# Mutating a minibinder against a bacterial glyoxalase-family protein

The target is a bacterial glyoxalase/fosfomycin resistance/dioxygenase domain-containing protein.

Target sequence: MFSHVMIGTNDMQASKKFYDALLTTLGYQAGNIDEKGRCFYFSDSGVFCLTNPINGEPATHGNGMTIGFKAASKDLVDSWHQVGLNNGGTECEEPPGVRGNAQTQLYMAYLRDPAGNKICATHFMQVT

Starting binder: DEDEDEDDEDDDDFDVEDLKKLLLRKLSRMASSVKDDEEAESAAKRIKKFFLEKIKKVGKKDPEGAKKLLKAAKRMLQLFKFLRNHQ

Here is the predicted structure of the unmutated complex.
């Protein structure tokens, strides 16, 4: 679906620490900062990037936005959440757990990143 | 006794998933190592050449997986070169 997602930060060191911990938990590589101070995370389907805004204004979080990361298991969702809290993230929404109804069961956790962006990890549970 | 490259030859038995991990690691390191558009273009060419060499061996075992990964690699290199100067 997406070629890339770029999100803003006012503290690249804090945001990189957070996303390195989170994304390596999900099986990705730690990010690398380019000559313009932006941090790139690669996948085989797209790029996730941390940036200071190109217009020079302070970064803001997108109120009403959520970026979801896929996780291969419930245990990875739980690890992702705890790792995020240990690395500068804050609690958001309910604690890790099952969401949806009997037909659409997801195991999810939510965080705010150091810049205030809302994110989640999602595991698609097998529906019996 | 001069066998400094034997481990590289054993690594030539990579499957598609192994090669994908290596590609993503090289892309990530490229992002921090290049300083301008000319270096980015040169690094992308080196990564593409390295990847094409390795994918020949993987393509014998898994032609469909190799084609998919080649397409993804080209897209990631193109995307990185563009995003260096854009948001």

All structures are computed, and every gain, loss or tie in binding is a prediction rather than a measurement.

## Trial 1: F80Y

The binder's Phe80, in helix 3, packs against the target's Phe40 and Phe42. If I had to sum up the predicted effect of F80Y in a word, it would be neutral. Tyr80 keeps Phe42 but loses Phe40, and its hydroxyl finds no partner on the target. The starting design remains the incumbent.

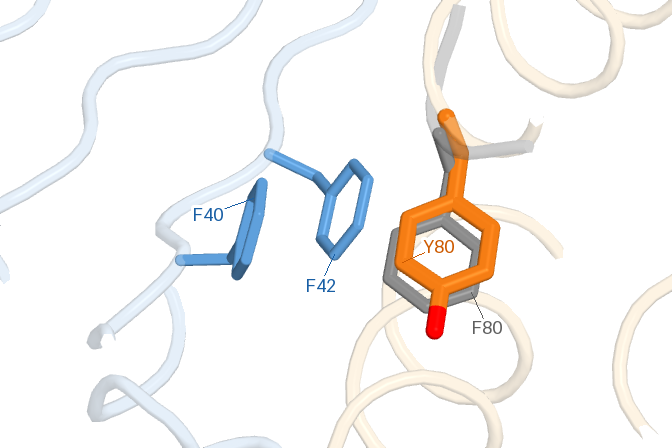
F80Y beside target Phe40 and Phe42, with the old side chain gray, the new one orange and target residues blue. In every panel, a dashed line is a polar contact in that particular model; the description keeps to bonds found in a majority of the models.

## Trial 2: R84S

Arg84, late in helix 3, forms a salt bridge with target Glu35 and a backbone hydrogen bond to target Arg38. Predicted affinity following R84S turns out lower. The modelled pose is too uncertain to assign contacts, but serine cannot supply the lost charge, a plausible cause. Arg84 stays.

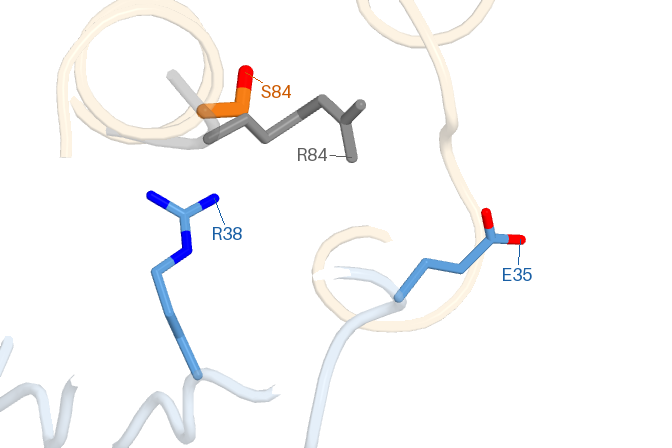
R84S with target Glu35 and Arg38.

## Trial 3: A72L

Ala72, in helix 3, only grazes target Asp44. Under the A72L variant, interaction with the target is predicted to be favoured. Leucine packs against Asp44, probably because it spans a gap that alanine cannot. Although binder Ser32 loses its hydrogen bond to target Asn32, this design becomes the incumbent.

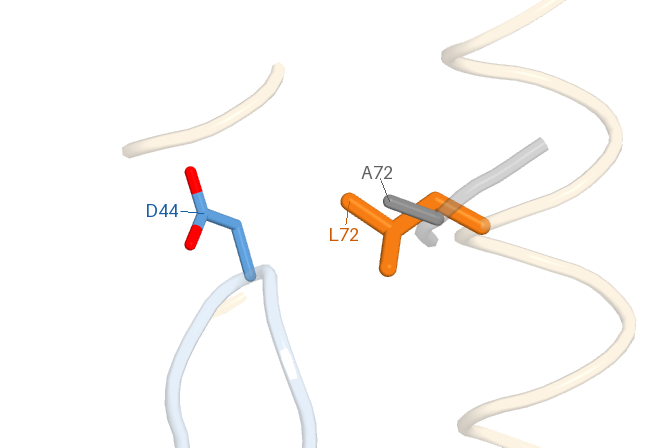
A72L with target Asp44.

## Trial 4: A31V

Ala31, in helix 1, rests against target Phe42. In a word, the prediction for A31V is better. Valine reaches the target's Asn32, Ile33, Asp34 and Phe40 as well as Phe42. Its small nonpolar branch seems to fill spare room beside the aromatic rings, and the mutation is carried forward.

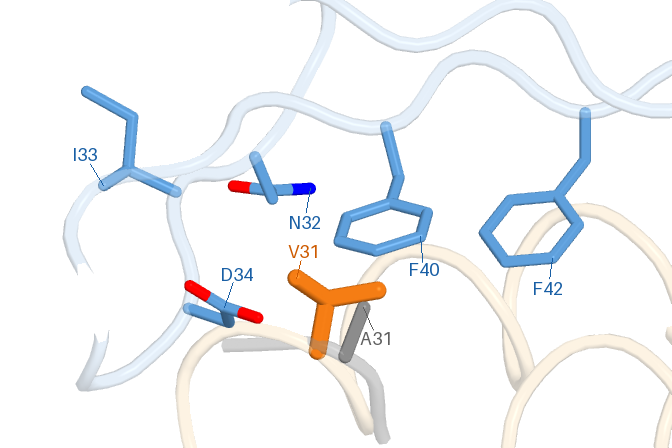
A31V among target Asn32, Ile33, Asp34, Phe40 and Phe42.

## Trial 5: L24F/D36T/R84S

Leu24, in helix 1, lies against target Phe42 and Ser43. The binder's loop residue Asp36 brushes target Glu35, the salt-bridge partner of Arg84. Computed affinity following L24F/D36T/R84S is far lower.

Phe24 adds target Asp44, Thr36 has no stable contact, and Ser84 makes only backbone hydrogen bonds, to target Lys36 and Arg38. Binder Lys35 now touches Glu35, but Asn85 loses target Lys36, and Gln87 loses target Thr51 and its hydrogen bond to Ile54. R84S is the likeliest cause given trial 2, though the others may contribute. The incumbent stands.

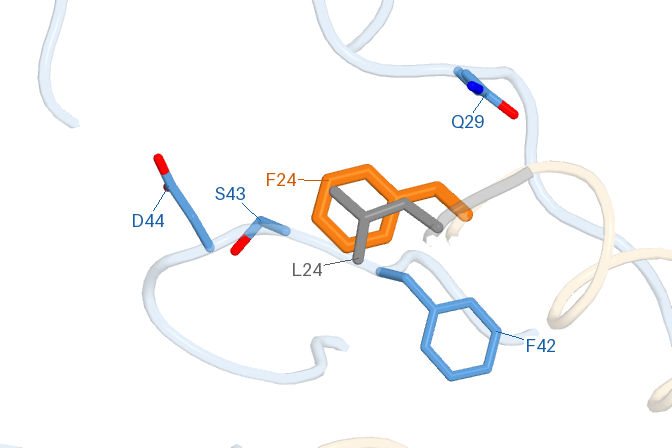
L24F with target Gln29, Phe42, Ser43 and Asp44.

## Trial 6: L83I

Leu83, in helix 3, sits against the target's His4, Phe40 and Val47, with a backbone hydrogen bond to Arg38. Under L83I, the modelled interaction is disfavoured. Isoleucine keeps the same partners, so the contacts do not explain the loss. Branching nearer the backbone may suit the helix or the site less well. Leu83 stays.

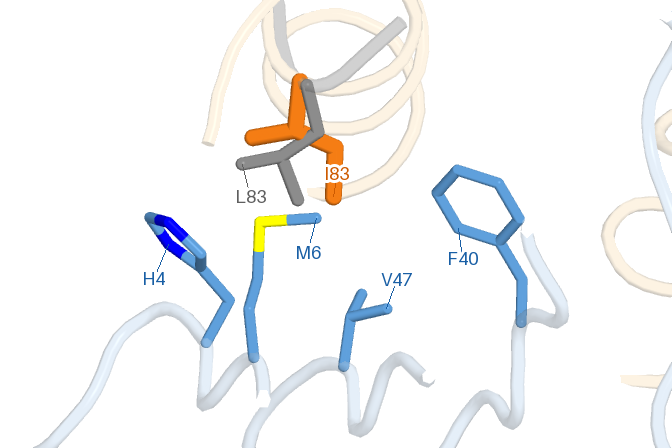
L83I with target His4, Met6, Phe40 and Val47.

## Trial 7: K21R

Lys21, in helix 1, has no persistent contact with the target. Summed up in a word, K21R is predicted to be neutral. Arginine also finds no lasting partner, so exchanging one positive side chain for another seems to matter little here. The incumbent is unchanged.

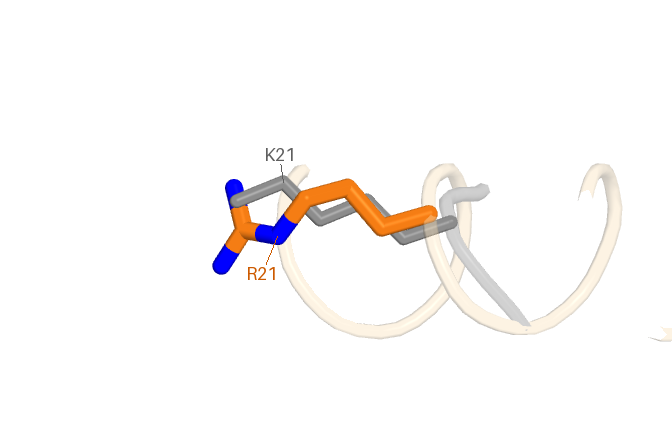
K21R, with no target residue close enough to draw.

## Trial 8: L24F/S28G

Both positions lie in helix 1, where Leu24 touches target Phe42 and Ser43, and Ser28 hydrogen-bonds to target Asn32 through backbone and side chain. Predicted affinity following L24F/S28G comes out higher.

Phe24 keeps leucine's partners, while Gly28 only skims Asn32 and Phe42. Binder Lys21 gains a backbone hydrogen bond to target Gln29 and Met76 reaches Phe42, though Val31 loses target Ile33. A larger ring paired with a smaller neighbour may let the helix settle differently, but neither mutation is tested alone. Both enter the incumbent.

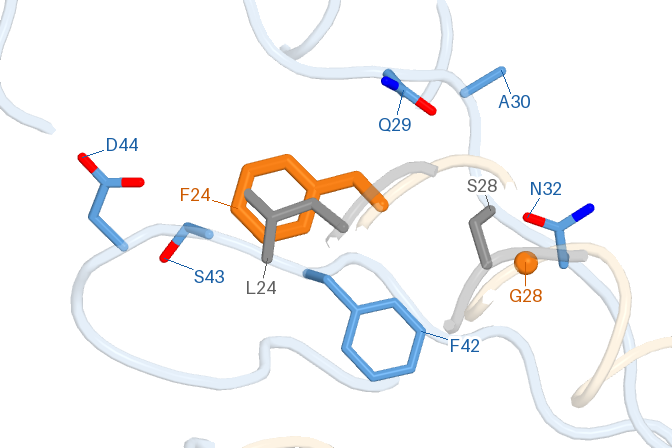
L24F/S28G with target Gln29, Ala30, Asn32, Phe42, Ser43 and Asp44.

## Trial 9: K21Q/M76L/F80Y

Lys21 now has its backbone hydrogen bond to target Gln29. In helix 3, Met76 touches target Phe42, Gly46 and Val47, and Phe80 touches Phe40 and Phe42. Under K21Q/M76L/F80Y, binding is expected to be favoured.

Gln21 adds a side-chain hydrogen bond to Gln29, as amides readily do. Leu76 keeps Phe42 and Gly46, and Tyr80 holds both target rings. F80Y alone was neutral in the starting design, which hints that the gain lies elsewhere, but the credit cannot be assigned. All three are carried forward.

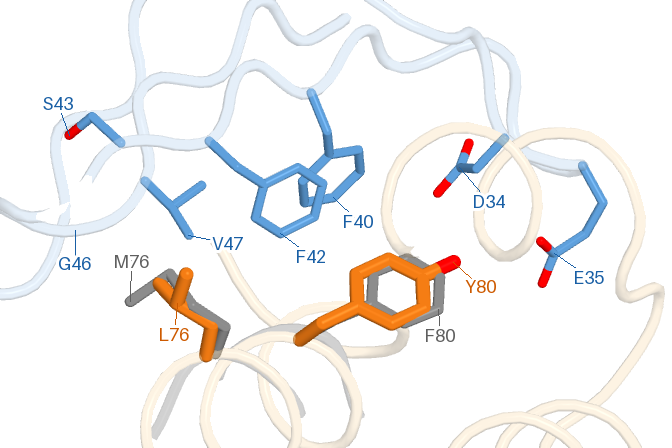
M76L/F80Y with target Asp34, Glu35, Phe40, Phe42, Ser43, Gly46 and Val47.

## Trial 10: F24W/L72N

Phe24 packs against target Phe42 and Ser43, and Leu72 against target Asp44. My one-word summary of the prediction for F24W/L72N is neutral. Trp24 additionally reaches target Tyr28 and Gln29 and hydrogen-bonds to the Ser43 backbone. Asn72 keeps Asp44, and both it and Leu76 touch target Ser45. The wider contact brings no net gain, perhaps because the mutations offset each other. The incumbent stays.

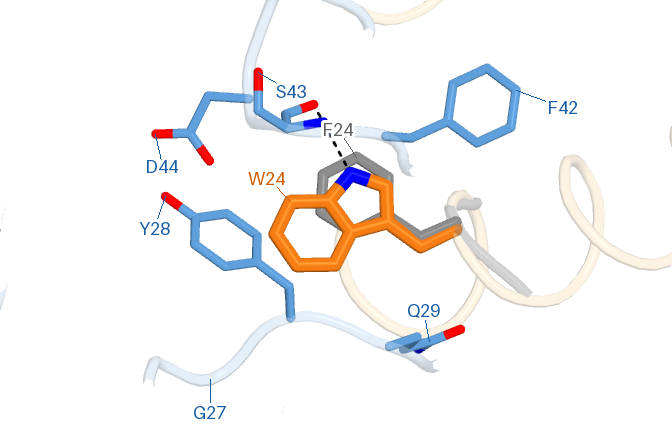
F24W with target Gly27, Tyr28, Gln29, Phe42, Ser43 and Asp44.

## Trial 11: L27Y/L72M

Leu27, in helix 1, leans on target Phe42, and Leu72 on target Asp44. Modelled affinity following L27Y/L72M is essentially unchanged. Both replacements keep those partners, while binder Leu76 loses Phe42. Together with trial 10, this suggests that position 72 needs reach more than a particular chemistry. Neither mutation is adopted.

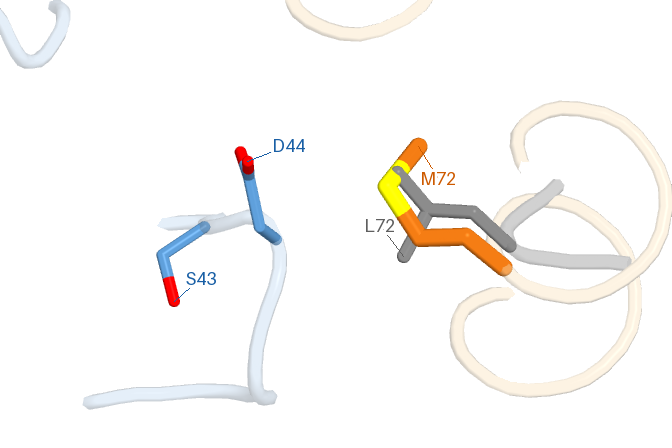
L72M with target Ser43 and Asp44.

## Trial 12: H86N

His86, in the binder's C-terminal loop, makes a backbone hydrogen bond to target Arg38. Under H86N, the computed interaction is about the same. Asn86 retains the bond, which plausibly depends little on the histidine ring, and binder Phe24 picks up target Asp44. The incumbent keeps His86.

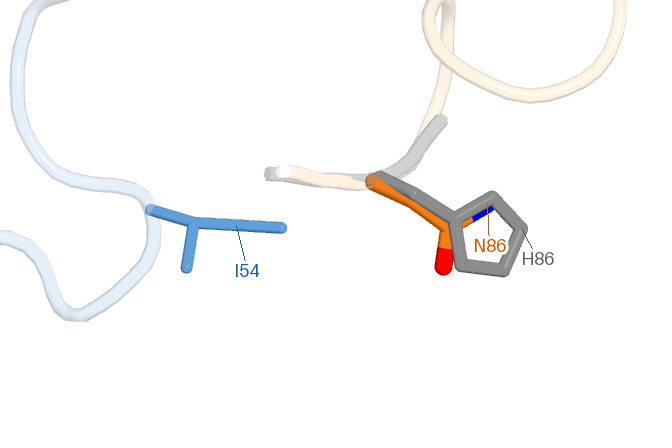
H86N with target Ile54.

## Trial 13: S32Q/L83R/Q87N

Binder Ser32, in helix 1, lightly touches target Asn32 and Ile33, and Leu83 occupies the target's His4, Phe40 and Val47 patch. The terminal Gln87 contacts target Met6, Thr51 and Ile54, hydrogen-bonding to the Ile54 backbone. Put briefly, the prediction for S32Q/L83R/Q87N is far worse.

Gln32 packs against and hydrogen-bonds to Asn32. Arg83 keeps Phe40 and the backbone bond to target Arg38, but trades His4 and Val47 for Met6. The shorter Asn87 only touches Ile54. Charge on a largely nonpolar patch and lost terminal reach could both be costly. The incumbent stands.

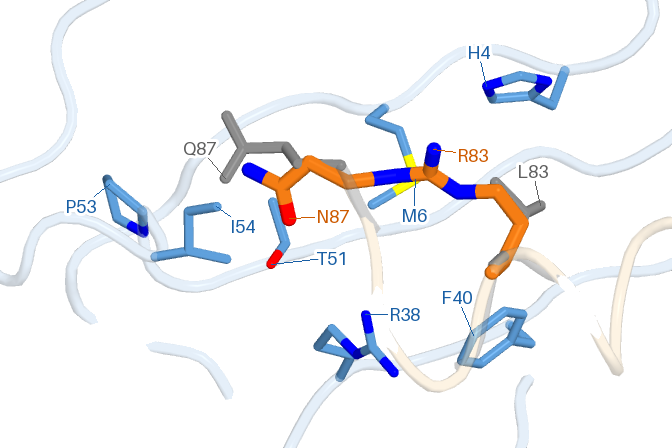
L83R/Q87N with target His4, Met6, Arg38, Phe40, Thr51, Pro53 and Ile54.

## Trial 14: L27W/Y80G

Leu27 touches target Phe42, while Tyr80 covers both Phe40 and Phe42. Predicted affinity following L27W/Y80G turns out much lower. Trp27 keeps Phe42, but Gly80 has no lasting contact. Val31 loses Phe40 and Leu76 loses target Gly46, although Ser32 gains a hydrogen bond to the target's Ile33 backbone. Glycine probably leaves a cavity and loosens helix 3, and tryptophan's bulk may add to the cost. Neither is kept.

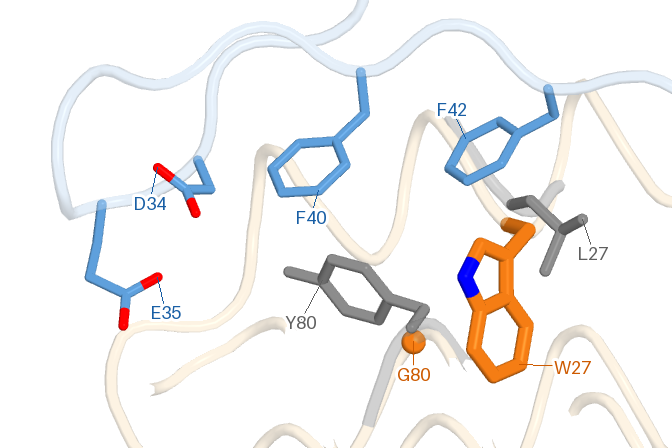
L27W/Y80G with target Asp34, Glu35, Phe40 and Phe42.

## Trial 15: V31F/L83F/H86V

Val31 contacts the target's Asn32, Asp34, Phe40 and Phe42. Leu83 contacts target His4, Phe40 and Val47, and both it and His86 make backbone hydrogen bonds to Arg38. Under V31F/L83F/H86V, binding is predicted to be strongly disfavoured.

Phe31 retains only the target's aromatic rings, Phe83 loses Val47, and the Val86 backbone switches to target Lys36. Binder Leu76 loses Phe42 and Gly46, and Leu79 loses Val47. The new rings may wedge helix 3 away from the target, though no mutation is isolated. The incumbent remains.

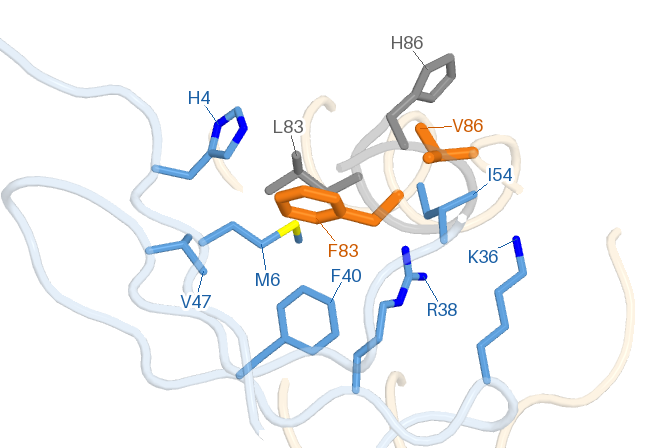
L83F/H86V with target His4, Met6, Lys36, Arg38, Phe40, Val47 and Ile54.

## Trial 16: K20N/L79I

Lys20, in helix 1, forms a salt bridge with target Asp44. Leu79, in helix 3, packs against target Ser3, His4 and Val47. The computed verdict on K20N/L79I, in a word, is neutral. Asn20 loses steady contact, Ile79 keeps leucine's partners, and Phe24 gains Asp44. This salt bridge appears dispensable, unless the other changes compensate. The incumbent is retained.

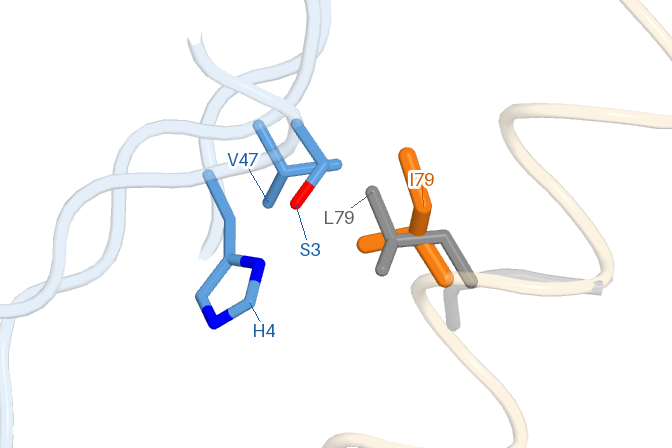
L79I with target Ser3, His4 and Val47.

## Trial 17: L79I/R84S

Leu79 rests on target Ser3, His4 and Val47, while Arg84 pairs with target Glu35 and makes backbone hydrogen bonds to Lys36 and Arg38. Expected affinity following L79I/R84S is lower.

Ile79 again keeps its partners, but Ser84 holds only Lys36. Gln21 loses its backbone bond to target Gln29, Leu83 loses Val47, and Asn85 loses Lys36. Since L79I was tolerated in trial 16 and every R84S variant fares worse, the missing arginine is the probable cause. The incumbent stays.

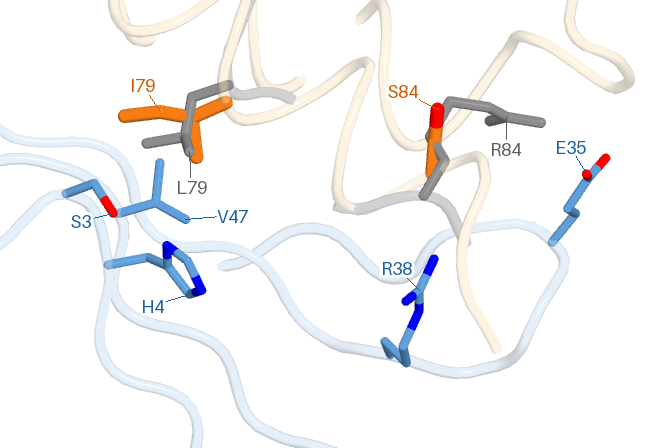
L79I/R84S with target Ser3, His4, Glu35, Arg38 and Val47.

## What this target wants from a binder

The best design is the incumbent from trial 9, carrying K21Q/L24F/S28G/A31V/L72 in place of Ala/M76L/F80Y. It is predicted to bind far better than the start, with a confidently modelled interface.

Final binder: DEDEDEDDEDDDDFDVEDLKQLLFRKLGRMVSSVKDDEEAESAAKRIKKFFLEKIKKVGKKDPEGAKKLLKLAKRLLQLYKFLRNHQ

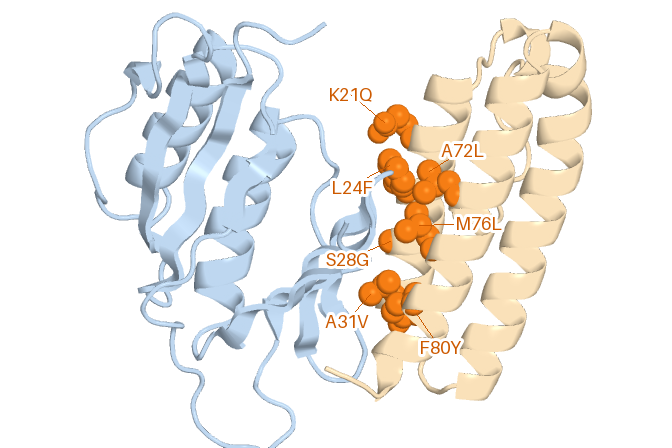
The final complex, with the target pale blue, the binder pale orange and side chains that differ from the start as orange spheres.

The predictions favour a closely fitted, largely nonpolar face over the target's strand residues Phe40, Phe42 and Val47, supplied by binder positions 24, 27, 31, 76, 79, 80 and 83. They point to valine at 31, an aromatic ring at 80 and leucine at 83, where even isoleucine falls short. Phe24 succeeds alongside Gly28, and position 79 appears to accept leucine or isoleucine.

Around that core, they favour Arg84 opposite target Glu35 and a side chain longer than alanine at 72 to reach target Asp44. The best design also pairs Gln21 with target Gln29, Asn85 with Lys36 and Gln87 with Ile54, though their separate worth is untested. Positions 20 and 86 look more forgiving.

The predictions argue against serine at 84 and, on evidence from combined mutations only, against glycine at 80, phenylalanine at 31 or 83, arginine at 83 and a shorter side chain at 87.